# Side-chain substitutions in a peroxiredoxin minibinder

A leucine on a surface helix sits in the middle of this site on a peroxiredoxin from the Terrabacteria group, flanked by loops bearing threonine and proline.

Target sequence: MSDQSLHELPPDLPAPEDDGAADGLEGRAVPAIALESTTGEKVDLATAGQGTLVVYVYPRTGTPGQPLPPGWQQAPGAFGCTAENCAFRDHARQLAEVGARVLGVSAQPLGEQLEFAAREQMPYPLLNDSRLALAETLALPTFEIAGMRLYRRLTFVAHRGKIERVFYPVFPPDEHPRDVVAWLAERKLR

Starting minibinder: DDELADLLYRIYRVMVDNGYSEEAYEYIYKLYERVKAGGSLSEIQIRDLRALYNYLKDEVDAQ

Structure prediction before any mutation:
């Protein structure tokens, strides 16, 4: 019941606005930050970013049978983490075909990511940044809701240790992975 | 295989005992039934399940 709700986007979700928070990201080095992951291994972003790497940063996936936090559907860009993760999962082969590795990052509690990755059969690690190390190092945008500080939805593509492309704001979240695949496919043709 | 079925059962028990909803742990029981019937899981599924179990177990032990 709640799983099916989380996979579908409600109509009329408020679109996030570009507040300029990501304007300085393109060209920056991928930081040497090792994060816990859903496979039980730490992943160092700088090492992962030596090749072509897609990092999508998302607020928080829901848990089946638990209500959404108060105000979640009204907070621009908050709803849709399950849809986004599942869409990236469904495009994982296409991303690999264009030479990209993909990783998801969230500041939500690690246990929620572990449960989500197992249930949704994610074919790559989801990384935990509950300490907000990326916000500190890269000035990634965050917001507060229901006593939590969470990342705003953002994707960056890194190559050879540098951020080449930033997608921000991301909306709608379920269509976004297709756009990332398309951008990478056109880049590879050049 | 008996080791994977045991892992799934242990995850199921920890989730039930720590207040997860049925919607959250229902898939564990379905995987358990599939493995008992001779089904298999992918390598990353097994790693994710072991990581989940270790996390849940560590949380219980820290209480």
């Amino acid at each position: 019941m709640s799983d099916q709700s989380l996979h579908e986007l409600p109509p009329d979700l408020p679109a996030p606005e570009d507040d300029g928070a990501a304007d300085g990201l393109e060209g920056r080095a991928v930081p040497a930050i090792a994060l816990e992951s859903t496979t039980g291994e730490k992943v160092d972003l700088a090492t992962a970013g030596q090749g072509t790497l897609v990092v999508y940063v998302y607020p928080r996936t829901g848990t089946p049978g638990q209500p959404l936090p108060p105000g979640w559907q009204q907070a621009p860009g908050a709803f849709g983490c399950t849809a986004e993760n599942c869409a990236f999962r469904d495009h994982a082969r296409q991303l690999a075909e264009v030479g990209a590795r993909v990783l998801g990052v969230s500041a939500q509690p690690l246990g929620e990511q572990l449960e989500f990755a197992a249930r949704e059969q994610m074919p790559y690690p989801l990384l935990n940044d509950s300490r907000l190390a990326l916000a500190e190092t890269l000035a990634l945008p965050t917001f507060e809701i229901a006593g939590m500080r969470l990342y705003r939805r953002l994707t960056f593509v890194a190559h050879r240790g540098k951020i080449e492309r930033v997608f921000y704001p991301v909306f709608p979240p379920d269509e976004h992975p297709r756009d990332v695949v398309a951008w990478l496919a056109e880049r590879k043709l050049r | 295989d008996d080791e994977l079925a045991d892992l799934l059962y242990r995850i199921y028990r920890v989730m039930v005992d720590n207040g997860y909803s049925e919607e959250a742990y229902e898939y564990i029981y379905k995987l358990y039934e599939r493995v008992k019937a001779g089904g298999s899981l992918s390598e990353i599924q097994i790693r994710d399940l072991r990581a989940l179990y270790n996390y849940l177990k560590d949380e219980v032990d820290a209480q």

That leucine, target L114, meets the binder's helix 3, while helix 2 reaches target P64, G65, A118 and R119. Every structure and every effect on binding here is a computational prediction, not a measurement. Each variant makes one substitution in the incumbent, the best design so far.

## I44V

Problem: Does I44V strengthen predicted binding?

Solution: No, predicted binding gets weaker. In helix 3, I44 rests against target T39, P123 and Y124, whereas valine only grazes target M122 and P123. One carbon shorter, it probably lacks the reach to fill this patch. I44 stays.

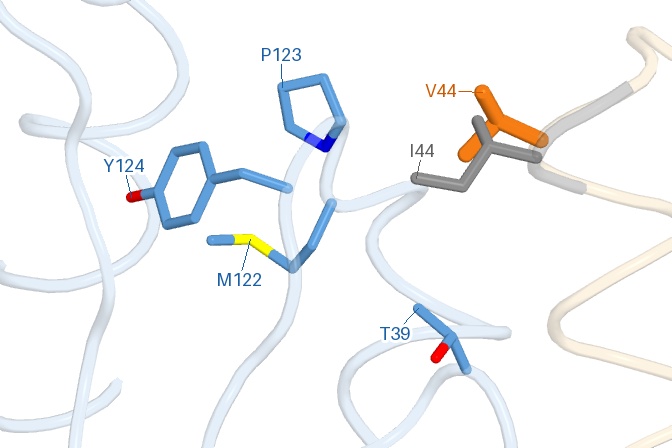
I44V, with the old side chain gray, the new one orange and target T39, M122, P123 and Y124 blue. In every panel, a dashed line is a polar contact in that particular model; the text goes by what most predictions agree on, which may be fewer bonds.

## Y55S

Problem: How does Y55S compare with the incumbent?

Solution: It is predicted to underperform by a wide margin. Y55, in helix 3, covers target L110, G111 and L114, a nonpolar surface that serine is presumably too small and polar to bury. The variant cannot be placed reliably on the target, and Y55 stays.

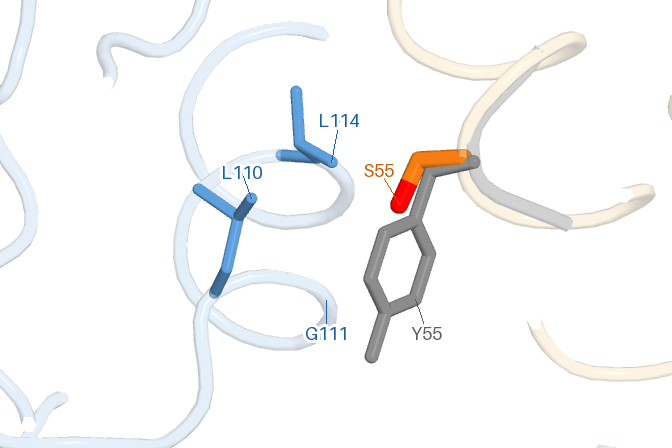
Y55S laid onto the earlier design's pose, beside target L110, G111 and L114.

## A24Q

Problem: Should I expect A24Q to boost binding?

Solution: Yes, a boost is predicted. In helix 2, A24 only brushes target T63, P64 and E115, while the longer glutamine settles against T63. That reach may explain the gain, though other contacts shift too. Binder Y27 gains a hydrogen bond to the target's R119 backbone, binder R47 meets target T39, and binder I44 leaves target T39 and Y124. A24Q is carried forward.

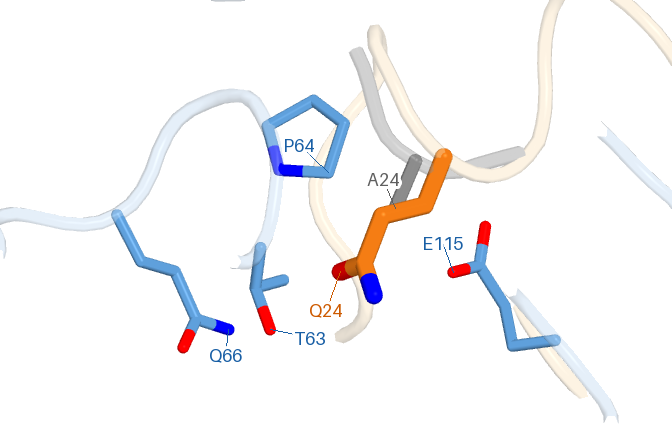
A24Q with target T63, P64, Q66 and E115.

## Y27F

Problem: Would Y27F make a stronger or weaker binder?

Solution: Stronger, by prediction. Either ring at this helix 2 position lies against target A118 and R119. Removing the hydroxyl costs the hydrogen bond to that arginine's backbone, and binder S21 also loses its bond to the target's P64 backbone. Phenylalanine may be easier to bury, but the contacts do not explain the gain. Y27F is carried forward.

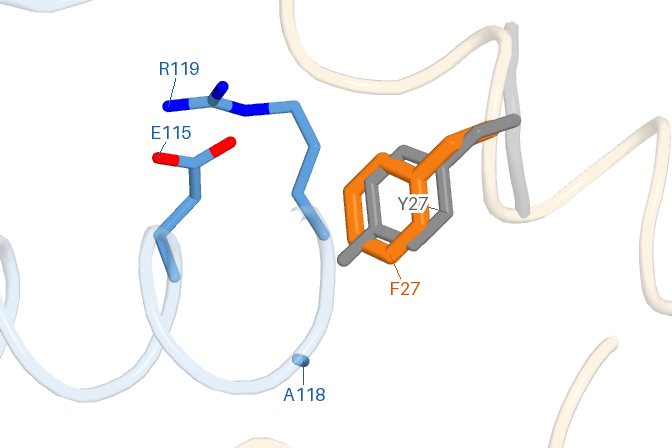
Y27F with target E115, A118 and R119.

## F27L

Problem: Might you tell me whether F27L changes the binder's strength?

Solution: Yes, it is predicted to be far weaker. F27 lies on target A118 and R119, but the leucine variant finds no dependable binding arrangement. Since leucine is also hydrophobic, the size and flat face shared by phenylalanine and tyrosine seem to matter. F27 stays.

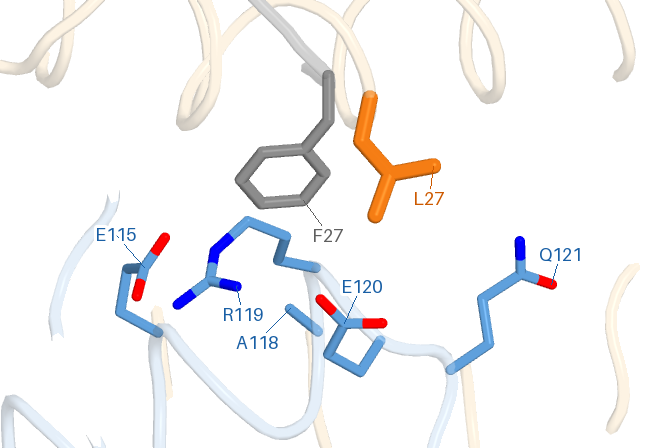
F27L with target E115, A118, R119, E120 and Q121.

## A51W

Problem: Would A51W help or hurt the binder's grip?

Solution: It would greatly weaken the modelled grip. A51, in helix 3, sits against target T39, and with tryptophan the binder's placement becomes uncertain. The large, rigid indole probably crowds the target loop. A51 stays.

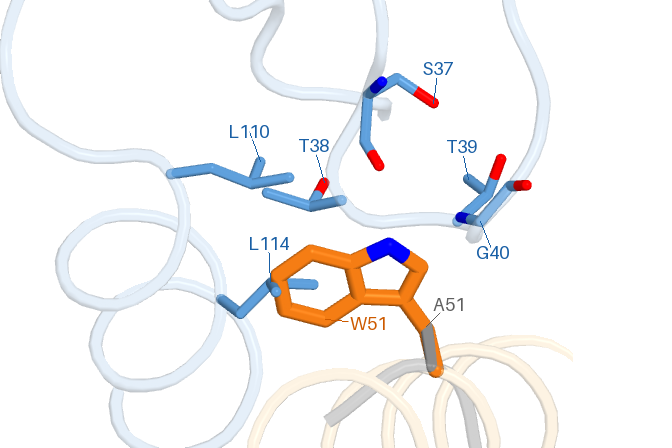
A51W laid onto the earlier design's pose, near target T38, T39, G40, L110 and L114.

## Q45H

Problem: Does Q45H strengthen predicted binding?

Solution: No, predicted binding stays about the same. In helix 3, Q45 touches target Q121 and hydrogen-bonds to it. Histidine keeps the contact but bonds to the target's A118 backbone instead, apparently an even trade. Q45 stays.

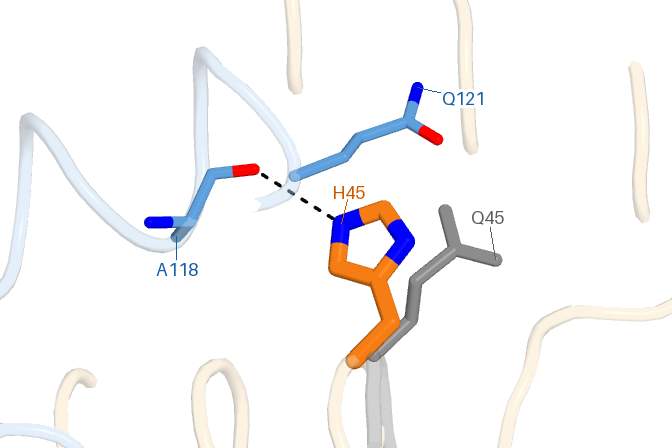
Q45H with target A118 and Q121.

## D48T

Problem: How does D48T compare with the incumbent?

Solution: It is predicted to outperform it. In helix 3, D48 merely skims target T38, T39, A117 and M122, whereas threonine nestles against target A117 and A118. An uncharged side chain with a methyl group plausibly suits these alanines better than a carboxylate, which is costly to take out of water. D48T is carried forward.

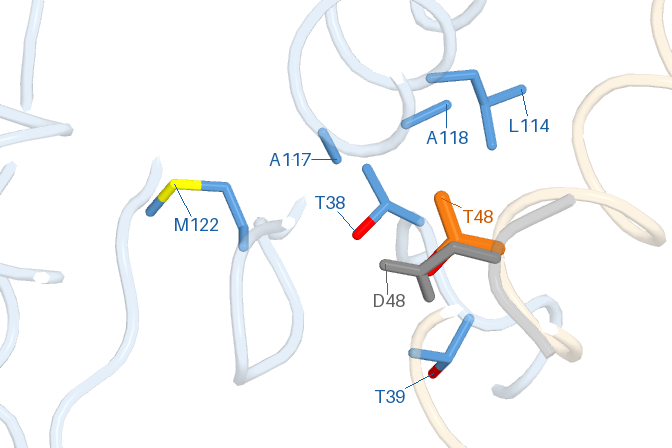
D48T with target T38, T39, L114, A117, A118 and M122.

## R34I

Problem: Should I expect R34I to boost binding?

Solution: No, expect essentially no change. In helix 2, R34 hardly reaches target Q121, and isoleucine makes no lasting contact, so the position appears peripheral. R34 stays.

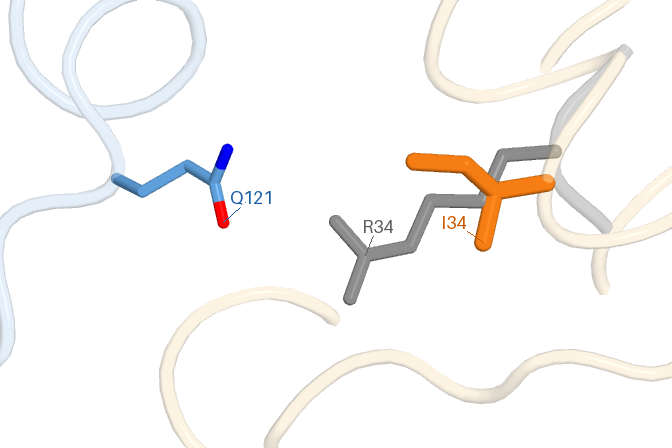
R34I with target Q121.

## L52Q

Problem: Would L52Q make a stronger or weaker binder?

Solution: Weaker, as modelled. Both side chains reach from helix 3 to target L114, but a polar amide is probably a poorer partner for that leucine. Binder Q45 also loses its packing against target Q121. L52 stays.

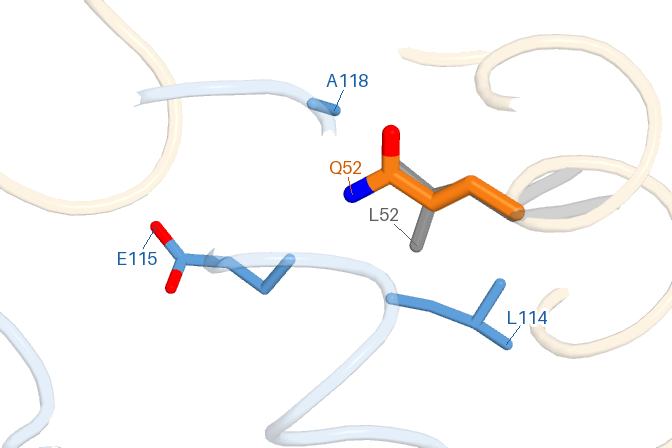
L52Q with target L114, E115 and A118.

## E23D

Problem: Might you tell me whether E23D makes a weaker binder?

Solution: Not weaker, just about equivalent in the prediction. Both acids at this helix 2 position lie against target P64 and G65, so glutamate's extra methylene seems unnecessary for reaching the loop. E23 stays.

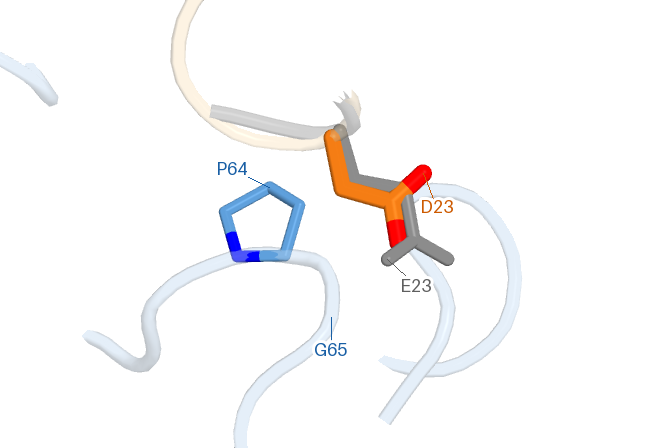
E23D with target P64 and G65.

## R34Q

Problem: Would R34Q hurt the binder's grip?

Solution: No, binding is expected to hold steady. Like isoleucine, glutamine gives up arginine's faint touch on target Q121 and forms no stable contact, again suggesting that binder position 34 contributes little. R34 stays.

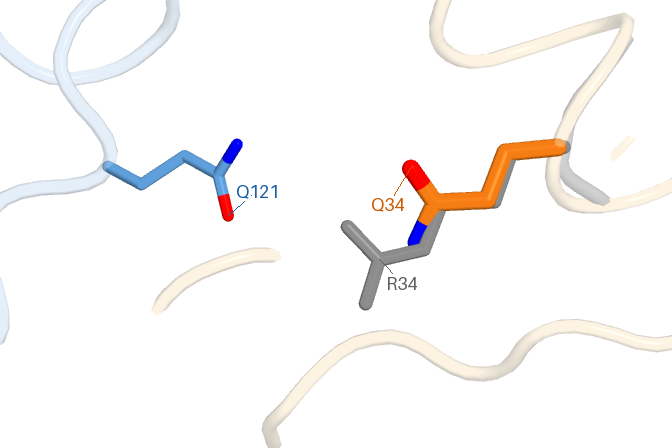
R34Q with target Q121.

## R47Y

Problem: Does R47Y strengthen predicted binding?

Solution: No, predicted binding is much the same. Arginine and tyrosine each lean from helix 3 onto target T39, and the ring apparently serves about as well as arginine's long chain. Binder I44 regains contact with that threonine, without evident benefit. R47 stays.

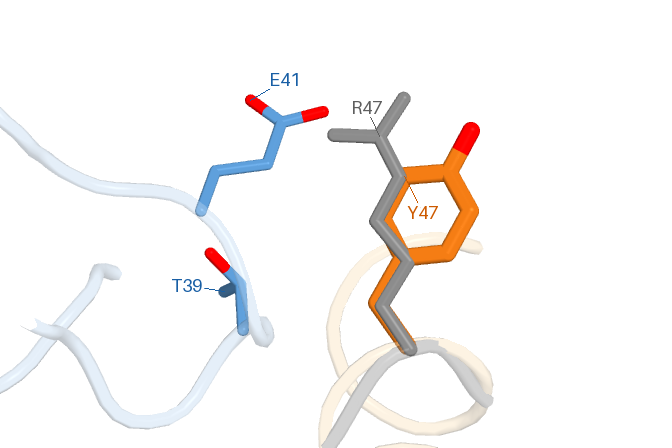
R47Y with target T39 and E41.

## Y55L

Problem: How does Y55L compare with the incumbent?

Solution: It is predicted to underperform it. Leucine keeps tyrosine's contacts with target G111 and L114 but misses L110. The setback is milder than serine's in the starting design, suggesting that nonpolar bulk helps and a broad ring covers the patch better still. Y55 stays.

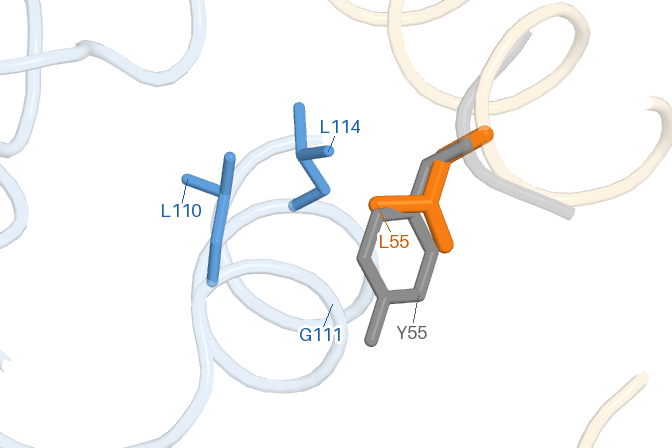
Y55L with target L110, G111 and L114.

## A51E

Problem: Should I expect A51E to boost binding?

Solution: No, expect comparable binding. In the incumbent, A51 now only grazes target T38, T39, G40 and L114. Glutamate presses against the first three, yet the added contact brings no predicted gain. Its flexibility may let it fit where tryptophan cannot. A51 stays.

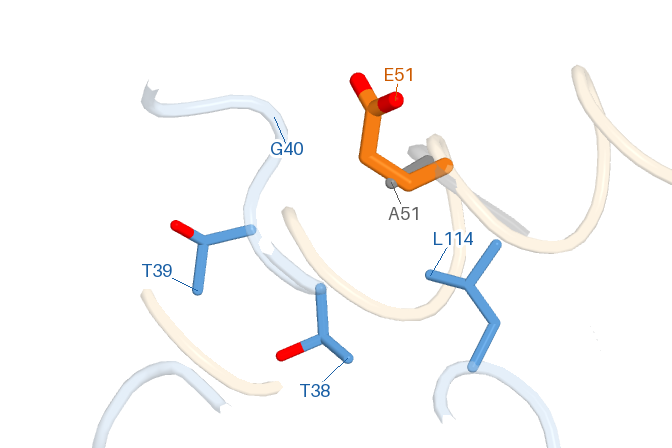
A51E with target T38, T39, G40 and L114.

## I44D

Problem: Would I44D make a stronger or weaker binder?

Solution: Weaker, as computed. In the incumbent, I44 rests on target P123. Aspartate contacts target T39 instead, and binder Q24 loses target T63. As with valine, a shorter side chain probably leaves the proline poorly covered, and the charge may add a penalty. I44 stays.

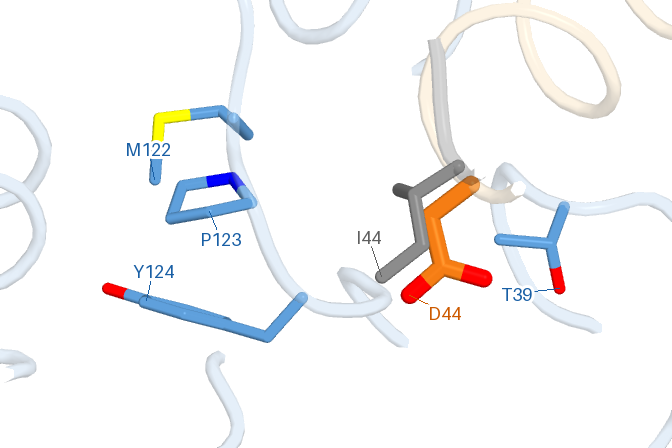
I44D with target T39, M122, P123 and Y124.

## The final design: A24Q+Y27F+D48T

The best design is A24Q+Y27F+D48T. It is predicted to bind far better than the starting design, and its interface is modelled with confidence.

Final sequence: DDELADLLYRIYRVMVDNGYSEEQYEFIYKLYERVKAGGSLSEIQIRTLRALYNYLKDEVDAQ

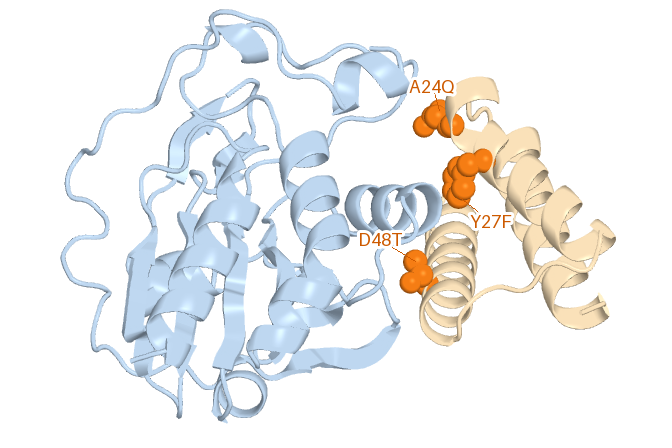
The final complex, with the target pale blue, the binder pale orange and the side chains that differ from the start as orange spheres.

## What this target wants

The predictions favor a largely nonpolar binder face along the target helix running from L110 to R119. They prefer aromatic rings at both ends: binder Y55 over target L110, G111 and L114, and binder F27, ahead of tyrosine, over target A118 and R119. Between them, they favor a hydrophobic L52 on target L114 and a small, uncharged T48 on target A117 and A118.

Around this core, the favored binder has I44 reaching target P123, Q24 reaching target T63, and a hydrogen-bonding glutamine or histidine at position 45 beside target Q121. Binder positions 23, 34 and 47 tolerate the alternatives tried.

The predictions argue against removing the binder's rings at 27 and 55, shortening 44, placing a polar amide at 52 or an acid at 44 or 48, and putting tryptophan's bulk at 51.